# Editing a minibinder against the nitroreductase YdjA

The starting design was a 64-residue helical minibinder set against YdjA, an NAD(P)H nitroreductase from Piscirickettsiaceae. All structures and outcomes here were computed, not measured.

Target sequence: MSILEIIKSRRTIYQFIPKLIPLDSLNLCLEAAIWAPNHKMTEPWRFWVIGKETQSELAVIYAENRALKRAEKGSDNYDDIYQKALSKFLAIPQVILVGQLLAKDKVTIQEDYAACSCAIQNFQLAAWEIEIGVQWSTGPIIEDKRTYEILKMESIDLKLIGALYMGYPNCVGKSTRQPIEKVTSYLA

Starting binder: SKFAREKLGAPDDELEDRIHRATRDDPDVDDADVVDMAEAVRAAKKGGEAAERELQRTLRLILK

In silico complex, binder last:
């Protein structure tokens, strides 16, 4: 598959089959990520490959965030949302947390976020080439103080910028984009 | 609800994108909400009173 075909066919995947990702496949994706361009060679990206024990701890945080957002604690709706969210998170074949080391100045922080975003996209394209789907989540779990405590990152100048949920796709959606004429100006 | 069905009645293979577009002005709707709504819509399209009740419950909890 050409690079353009991989880019155009890649879809965010929300449903996975219950199949483990081989370590060599995961490491290939991480290798792709670290070859992202980064201004001044800051290499600001940090990755946590989440094992099953840590995933269970994160699942509680995820489920509480989902349930508290939509229902009062102690209600039947809370319990239903909590249990569904817990089961869904535990079923994710591989969770990876992505962080950005924080520079001192605002310009470098912004440029480093762009670099980490390139790293995440490289990760997703490499995964897609080998038939692995990814969801890049920026939900409450990456803002939760308890997530930082689990990673032992409370005292480090770092910001979590994503949770990557990855696995072999159960279904693949279609998407469209506006034609390039709608978003491109050609100046003489 | 009928309004949600009319706005979310996309083909199954584009459903998540259409839900994102329909809810993009509501910052309270996150990706997990979109997935939950898509699952409920797919179930309701197959029919049944239980699936319809679950769709309406899901939309009420998310879009209130």

Binder helix 2 lay along the target loops bearing Tyr14, Lys174 and Ser175. Acidic side chains in the following loop and helix 3 faced a basic patch of target Arg66, Lys69, Arg70 and Lys88, while helix 4 reached target Asn77, Asp80 and Lys84. Each candidate was made from the best binder so far, the working design, and compared with it. Edits always refer to binder residues.

## 1. p.His20Phe

When p.His20Phe was introduced into helix 2, predicted binding improved greatly. The histidine had hydrogen-bonded to target Tyr14; phenylalanine packed against it instead, suggesting that this ring suited a nonpolar neighbour. Binder Asp17 also settled against target Ser175, and binder Arg21 gained hydrogen bonds to target Thr176, although binder Glu14 left target Lys174. This became the working design.

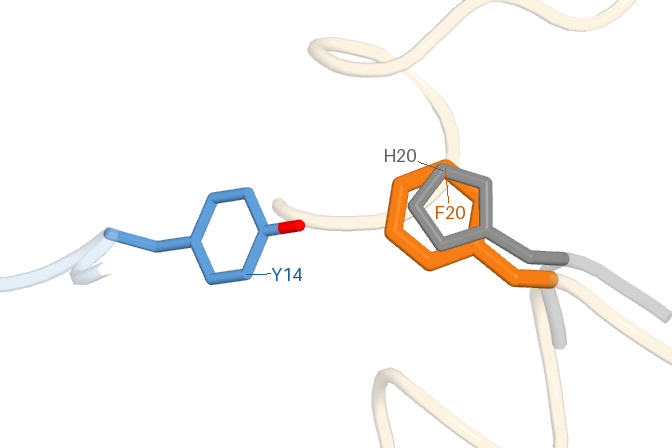
The p.His20Phe site beside target Tyr14, with the old side chain gray, the new one orange and the target blue. These views use one predicted model apiece and draw its polar contacts as dashes; the text goes by what most predictions agree on, which may be fewer bonds.

## 2. p.Asp12Asn

Carrying p.Asp12Asn, the binder was predicted to bind far more weakly. Neither side chain at this helix 2 position steadily touched the target, but neighbouring binder Asp13 lost all its contacts with target Lys174. The cost was probably indirect, through the positioning of this end of the helix.

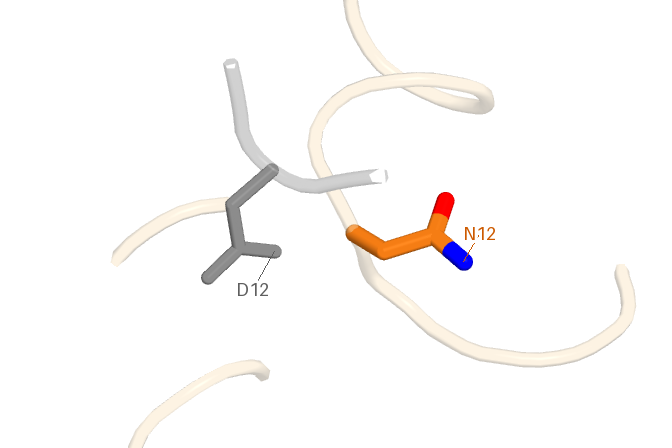
The p.Asp12Asn site, with the old binder laid onto the new pose and no target residue near enough to draw.

## 3. p.Arg21Ala

After p.Arg21Ala, the binder was expected to bind more loosely. Arginine had reached from helix 2 to both the backbone and side chain of target Thr176. Alanine offered neither the length nor the hydrogen-bond donors. Binder Asp17 also stopped packing against target Ser175, and binder Asp31 lost a hydrogen bond to target Gln135.

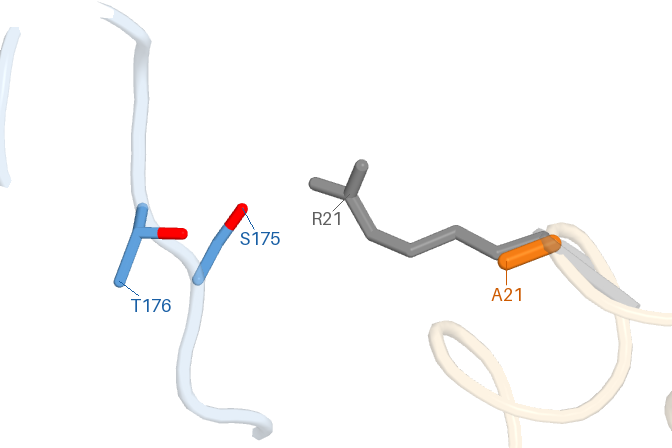
The p.Arg21Ala site with target Ser175 and Thr176.

## 4. p.Arg21Asn/p.Asp28Glu/p.Ala32Met

Against the target, p.Arg21Asn/p.Asp28Glu/p.Ala32Met made for a much worse predicted binder. Binder Asn21 lost the bonds to target Thr176, and in the binder's loop Glu28 kept the backbone hydrogen bonds but not the salt bridge to target Arg70. On helix 3, methionine extended alanine's contact with target Arg66 to Tyr62 and Lys88, apparently too little compensation.

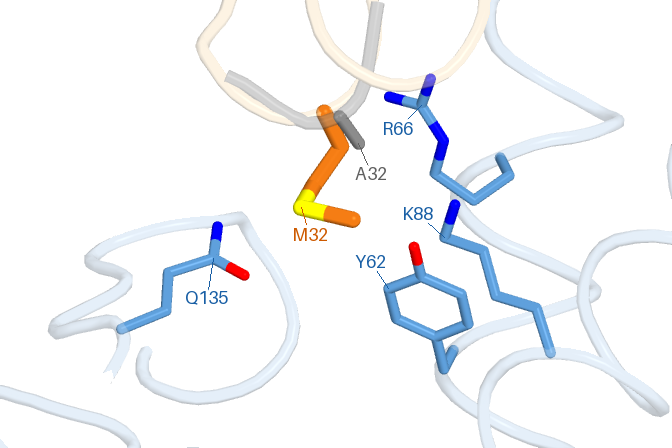
The p.Ala32Met site among target Tyr62, Arg66, Lys88 and Gln135.

## 5. p.Asp13Asn/p.Asp17Ser/p.Asp28Asn

When p.Asp13Asn/p.Asp17Ser/p.Asp28Asn was introduced, modelled binding weakened sharply. With three negative charges gone, binder positions 13 and 17 released target Lys174 and Ser175, and position 28 lost its salt bridge to target Arg70. The binder shifted, taking helix 2 off target Tyr14 as well.

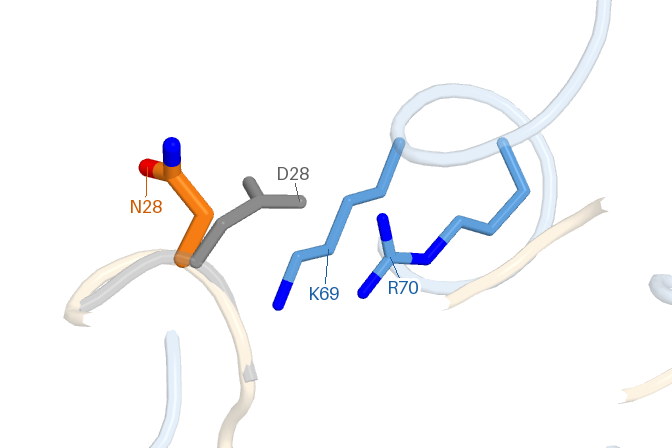
The p.Asp28Asn site with target Lys69 and Arg70.

## 6. p.Arg57Lys

Carrying p.Arg57Lys, the binder was essentially unchanged in predicted binding. Lysine on helix 4 reproduced arginine's hydrogen bond to target Asn77 and salt bridge to target Asp80, though binder Leu61 lost its packing against that asparagine. Either long, positive side chain seemed to serve. The working design kept arginine.

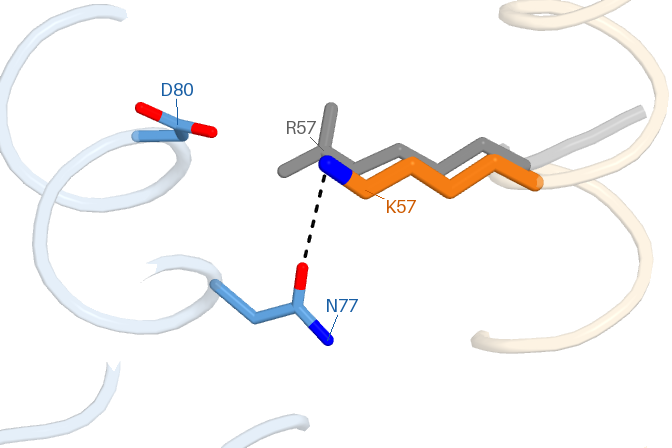
The p.Arg57Lys site with target Asn77 and Asp80.

## 7. p.Asp17Ile/p.Asp30Gln/p.Asp36Leu

After p.Asp17Ile/p.Asp30Gln/p.Asp36Leu, far looser binding was predicted. Binder Asp17 had hydrogen-bonded to target Ser175, while the other two aspartates had paired with target Arg66, Lys69 and Lys88. The candidate could not be placed reliably, so its contacts were unknown; a poorer match to this polar, basic surface was a plausible cause.

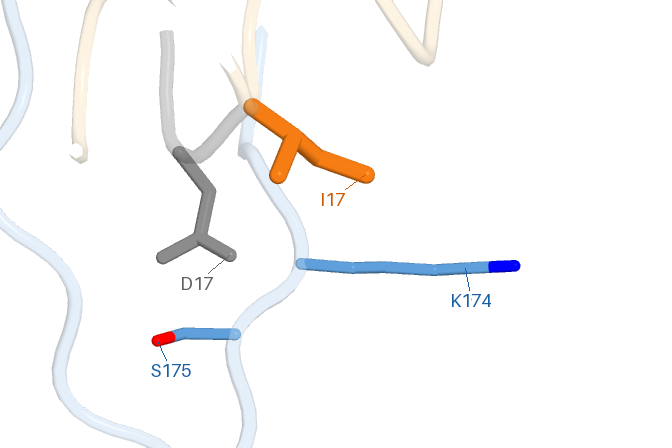
The p.Asp17Ile site, laid onto the earlier pose, with target Lys174 and Ser175.

## 8. p.Asp13Pro/p.Glu16Gln/p.Arg21Phe

The helix 2 edits p.Asp13Pro/p.Glu16Gln/p.Arg21Phe made for a worse binder in the prediction. Proline traded aspartate's hold on target Lys174 for packing along Cys171, Val172 and Gly173. Glutamine hydrogen-bonded to target Gln15 where glutamate had leaned on Tyr14, and phenylalanine could not replace arginine's bonds to target Thr176. Binder Asp17 also left target Ser175.

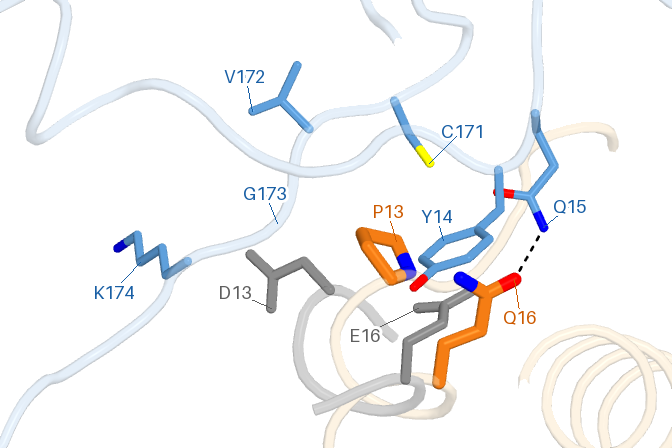
The p.Asp13Pro/p.Glu16Gln sites with target Tyr14, Gln15 and Cys171 to Lys174.

## 9. p.Arg21Leu/p.Leu61Glu/p.Ile62Gln

When p.Arg21Leu/p.Leu61Glu/p.Ile62Gln was introduced, computed binding fell steeply. The bonds from binder position 21 to target Thr176 vanished again. On helix 4, leucine and isoleucine had rested against target Asn77 and Arg70, whereas their polar replacements only grazed the surface. Binder Asp28 also lost its salt bridge to target Arg70, which that packing may have steadied.

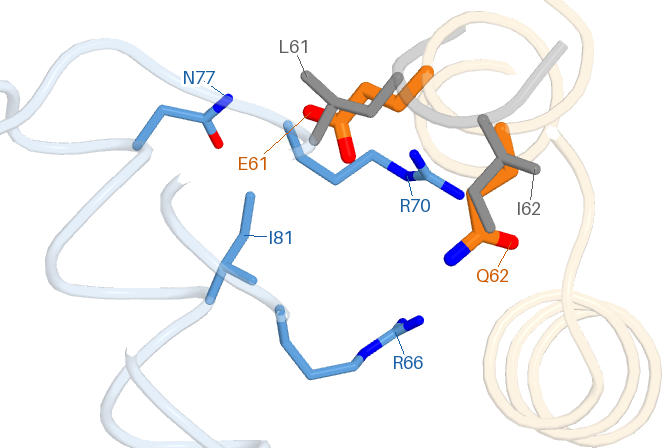
The p.Leu61Glu/p.Ile62Gln sites with target Arg66, Arg70, Asn77 and Ile81.

## 10. p.Asp13Ser

Carrying p.Asp13Ser, the binder was impaired in predicted binding. Serine preserved the main-chain hydrogen bond to target Lys174 but lost the packing and salt bridge, and binder Asp31 let go of target Gln135. The aspartate side chain therefore seemed to add something beyond the backbone pairing.

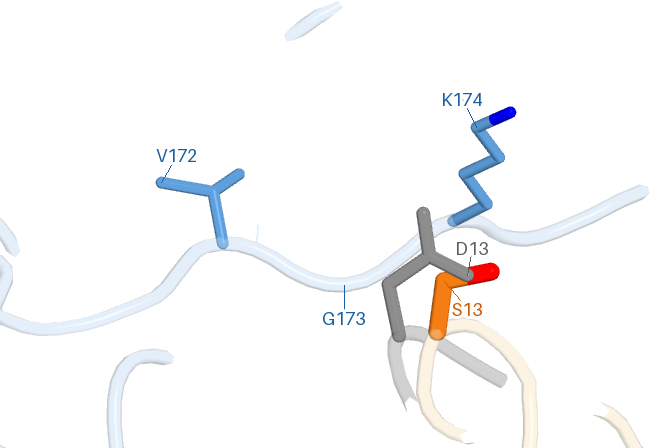
The p.Asp13Ser site with target Val172, Gly173 and Lys174.

## 11. p.Arg57Pro

After p.Arg57Pro, the binder was expected to bind much more loosely. No dependable model of the complex emerged. Proline could not supply the bonds to target Asn77 and Asp80 that arginine and lysine had made and, lacking a backbone amide hydrogen, may also have disrupted helix 4.

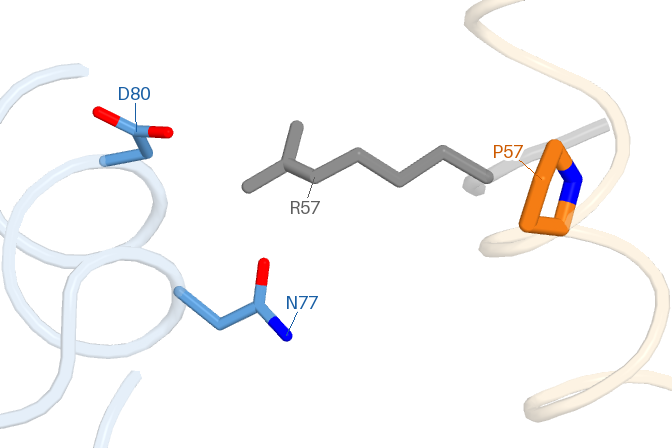
The p.Arg57Pro site, laid onto the earlier pose, with target Asn77 and Asp80.

## 12. p.Asp13Asn/p.Asp17Arg/p.Val35Ile

Against the target, p.Asp13Asn/p.Asp17Arg/p.Val35Ile made for a far poorer modelled binder. Binder positions 13 and 17 lost target Lys174 and Ser175, perhaps because helix 2 had become less acidic beside that lysine. Isoleucine on helix 3 met target Tyr14 as valine had. The binder shifted, and its Phe3 now touched that tyrosine in place of its Glu16 and Phe20.

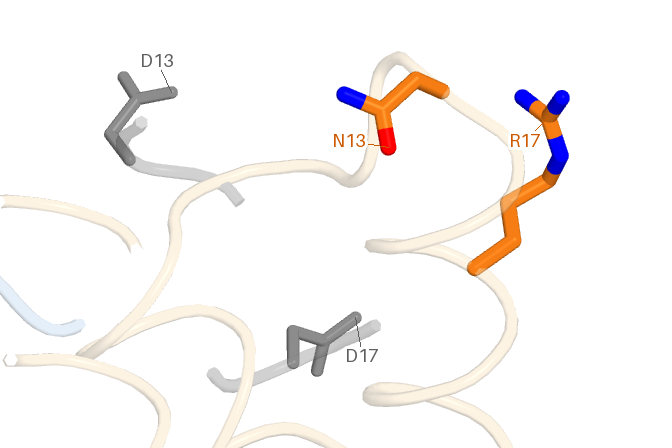
The p.Asp13Asn/p.Asp17Arg sites, with the old binder laid onto the new pose and no target residue near enough to draw.

## 13. p.Asp30Ile

When p.Asp30Ile was introduced, predicted binding was greatly weakened. The loop aspartate had bridged target Arg66 and Lys69; with isoleucine, the binder's placement became uncertain. A branched, nonpolar side chain may have suited neither those charged neighbours nor the loop's conformation.

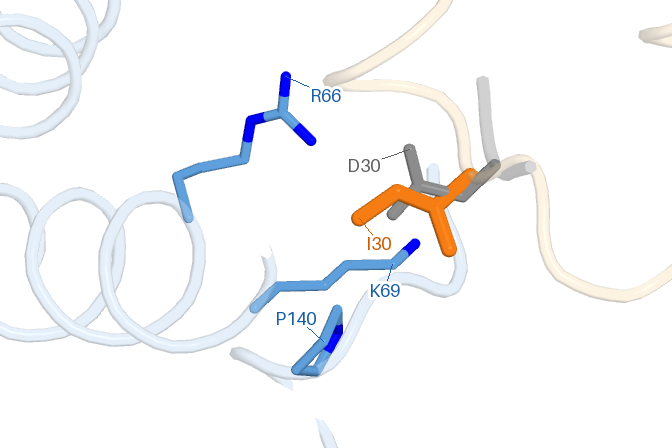
The p.Asp30Ile site, laid onto the earlier pose, with target Arg66, Lys69 and Pro140.

## 14. p.Asp13Glu/p.Glu16Leu/p.Ala32Met

Carrying p.Asp13Glu/p.Glu16Leu/p.Ala32Met, the binder had weaker computed binding. Binder Glu13 kept the backbone bond and packing with target Lys174 but lost the salt bridge, hinting that length mattered alongside charge. Leucine maintained the packing against target Tyr14, and methionine stayed against target Arg66, adding a backbone hydrogen bond. No single edit could be blamed.

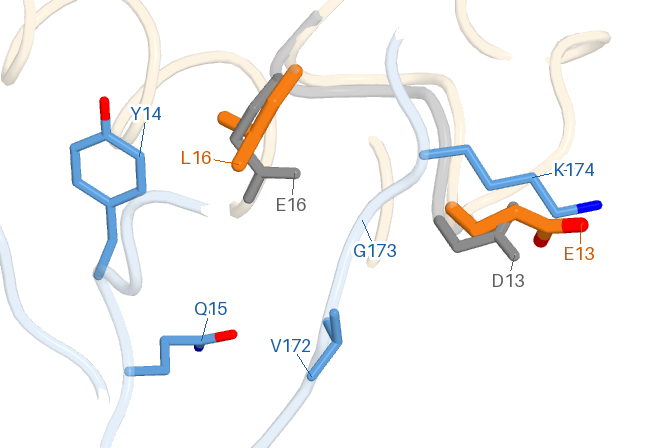
The p.Asp13Glu/p.Glu16Leu sites with target Tyr14, Gln15 and Val172 to Lys174.

## 15. p.Ala32Gly/p.Asp36Glu/p.Glu39Met

After p.Ala32Gly/p.Asp36Glu/p.Glu39Met, much looser binding was predicted. On helix 3, the alanine had touched target Arg66, the aspartate had paired with Arg66 and Lys88, and the glutamate with Lys88. The new complex was too uncertain to read. Glycine may have loosened the helix while the other edits disturbed the charge pairing.

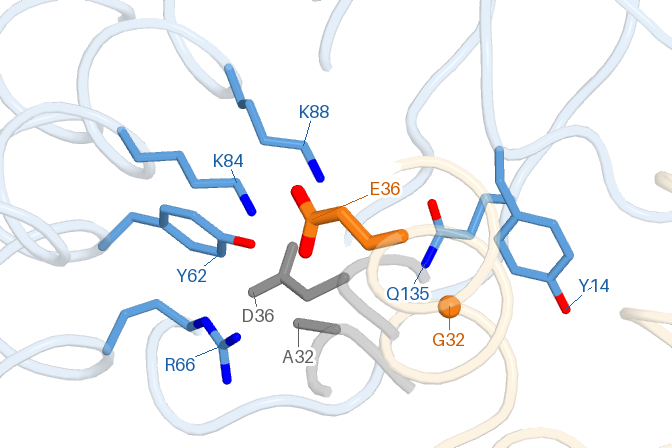
The p.Ala32Gly/p.Asp36Glu sites, laid onto the earlier pose, with target residues including Tyr62, Arg66 and Lys88.

## 16. p.Lys7Met/p.Val35Tyr/p.Val41Phe

Against the target, p.Lys7Met/p.Val35Tyr/p.Val41Phe made for a better predicted binder. Binder Tyr35 packed against target Tyr14 as valine had, but with a broad ring to offer. Binder Glu16 and Arg42 gained hydrogen bonds to that same target tyrosine, and binder Glu39 packed against it, while binder Phe20 withdrew and Asp31 lost its bond to target Gln135.

Binder positions 7 in helix 1 and 41 in helix 3 had no steady target contact before or after, but could have acted through the fold, so the credit could not be divided. All three edits entered the working design.

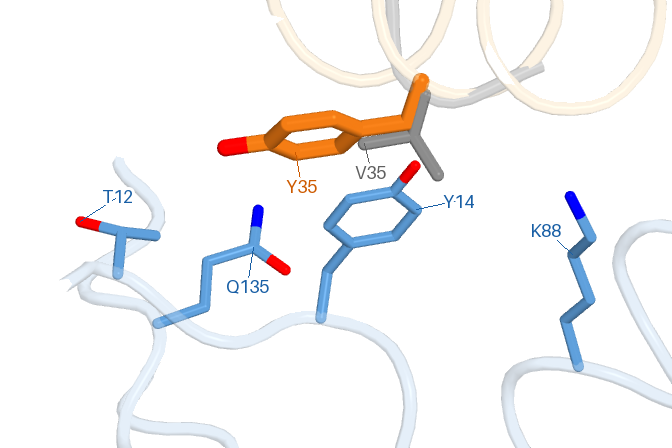
The p.Val35Tyr site with target Thr12, Tyr14, Lys88 and Gln135.

## 17. p.Glu16Gln/p.Asp30Ser/p.Lys64Arg

When p.Glu16Gln/p.Asp30Ser/p.Lys64Arg was introduced, modelled binding dropped sharply. Binder Gln16 still lay against target Tyr14 but lost the hydrogen bond. Binder Ser30 only brushed target Arg66 and Lys69, where aspartate had formed salt bridges. The binder's last residue had no steady contact in either form. Either loss, or both, may have contributed.

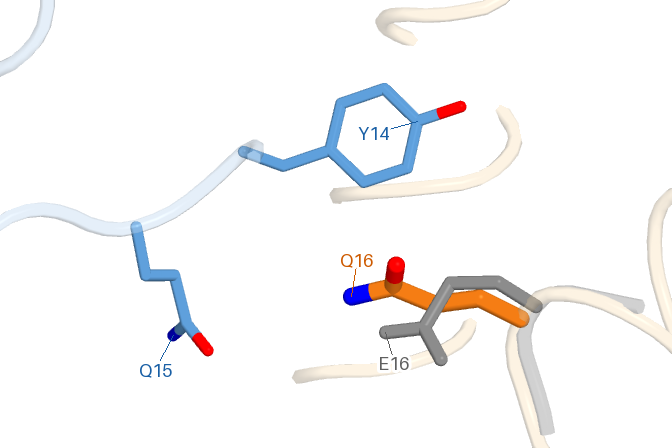
The p.Glu16Gln site with target Tyr14 and Gln15.

## 18. p.Asp30Asn

Carrying p.Asp30Asn, the binder was about unchanged in predicted binding. Yet the salt bridges to target Arg66 and Lys69 dwindled to slight contact, and binder Glu39 came off target Tyr14. The contacts did not explain this tolerance. Perhaps aspartate's shape and polarity, which asparagine shares, mattered more than its charge, at least in this working design. The edit was not kept.

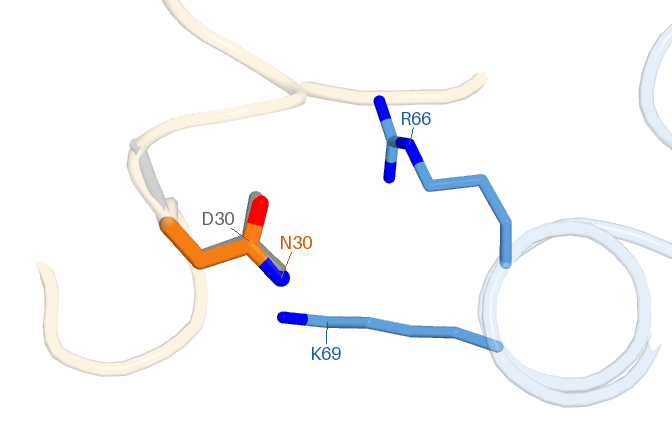
The p.Asp30Asn site with target Arg66 and Lys69.

## The final design and what the target wants

The best design was candidate 16, carrying p.Lys7Met/p.His20Phe/p.Val35Tyr/p.Val41Phe. It was predicted to bind far better than the start, with a confidently modelled interface.

Final binder: SKFAREMLGAPDDELEDRIFRATRDDPDVDDADVYDMAEAFRAAKKGGEAAERELQRTLRLILK

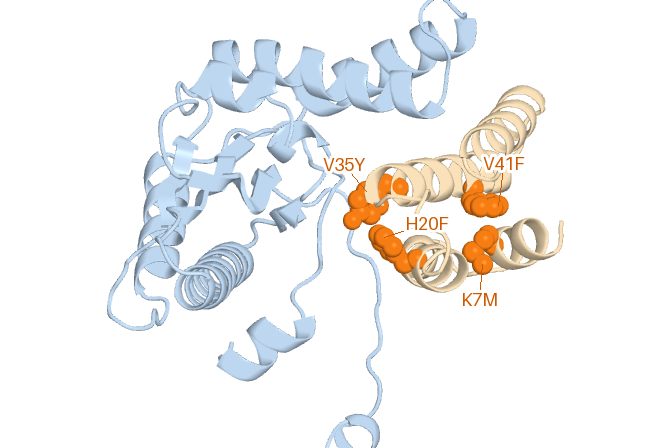
The final complex, with the target pale blue, the binder pale orange and side chains that differ from the start as orange spheres.

Around target Tyr14, the predictions favored aromatic residues with polar partners nearby. Binder Phe20 helped on its own, although it later lost that contact, and Tyr35 was favored in company with Met7 and Phe41, with binder Glu16 and Arg42 supplying hydrogen bonds. Along target Lys174, Ser175 and Thr176, they favored short acids at binder positions 13 and 17 and arginine at 21, though position 17 was never edited alone.

Opposite the basic patch, the favored binder retained Asp28, Asp33, Asp36 and Glu39, none tested singly, with aspartate or asparagine at 30. Its helix 4 offered arginine or lysine at 57 to target Asp80 and kept nonpolar side chains at 61 and 62. The predictions argued against removing several binder acids at once, swapping Asp12 for asparagine, giving up Arg21, or placing isoleucine at 30 or proline at 57.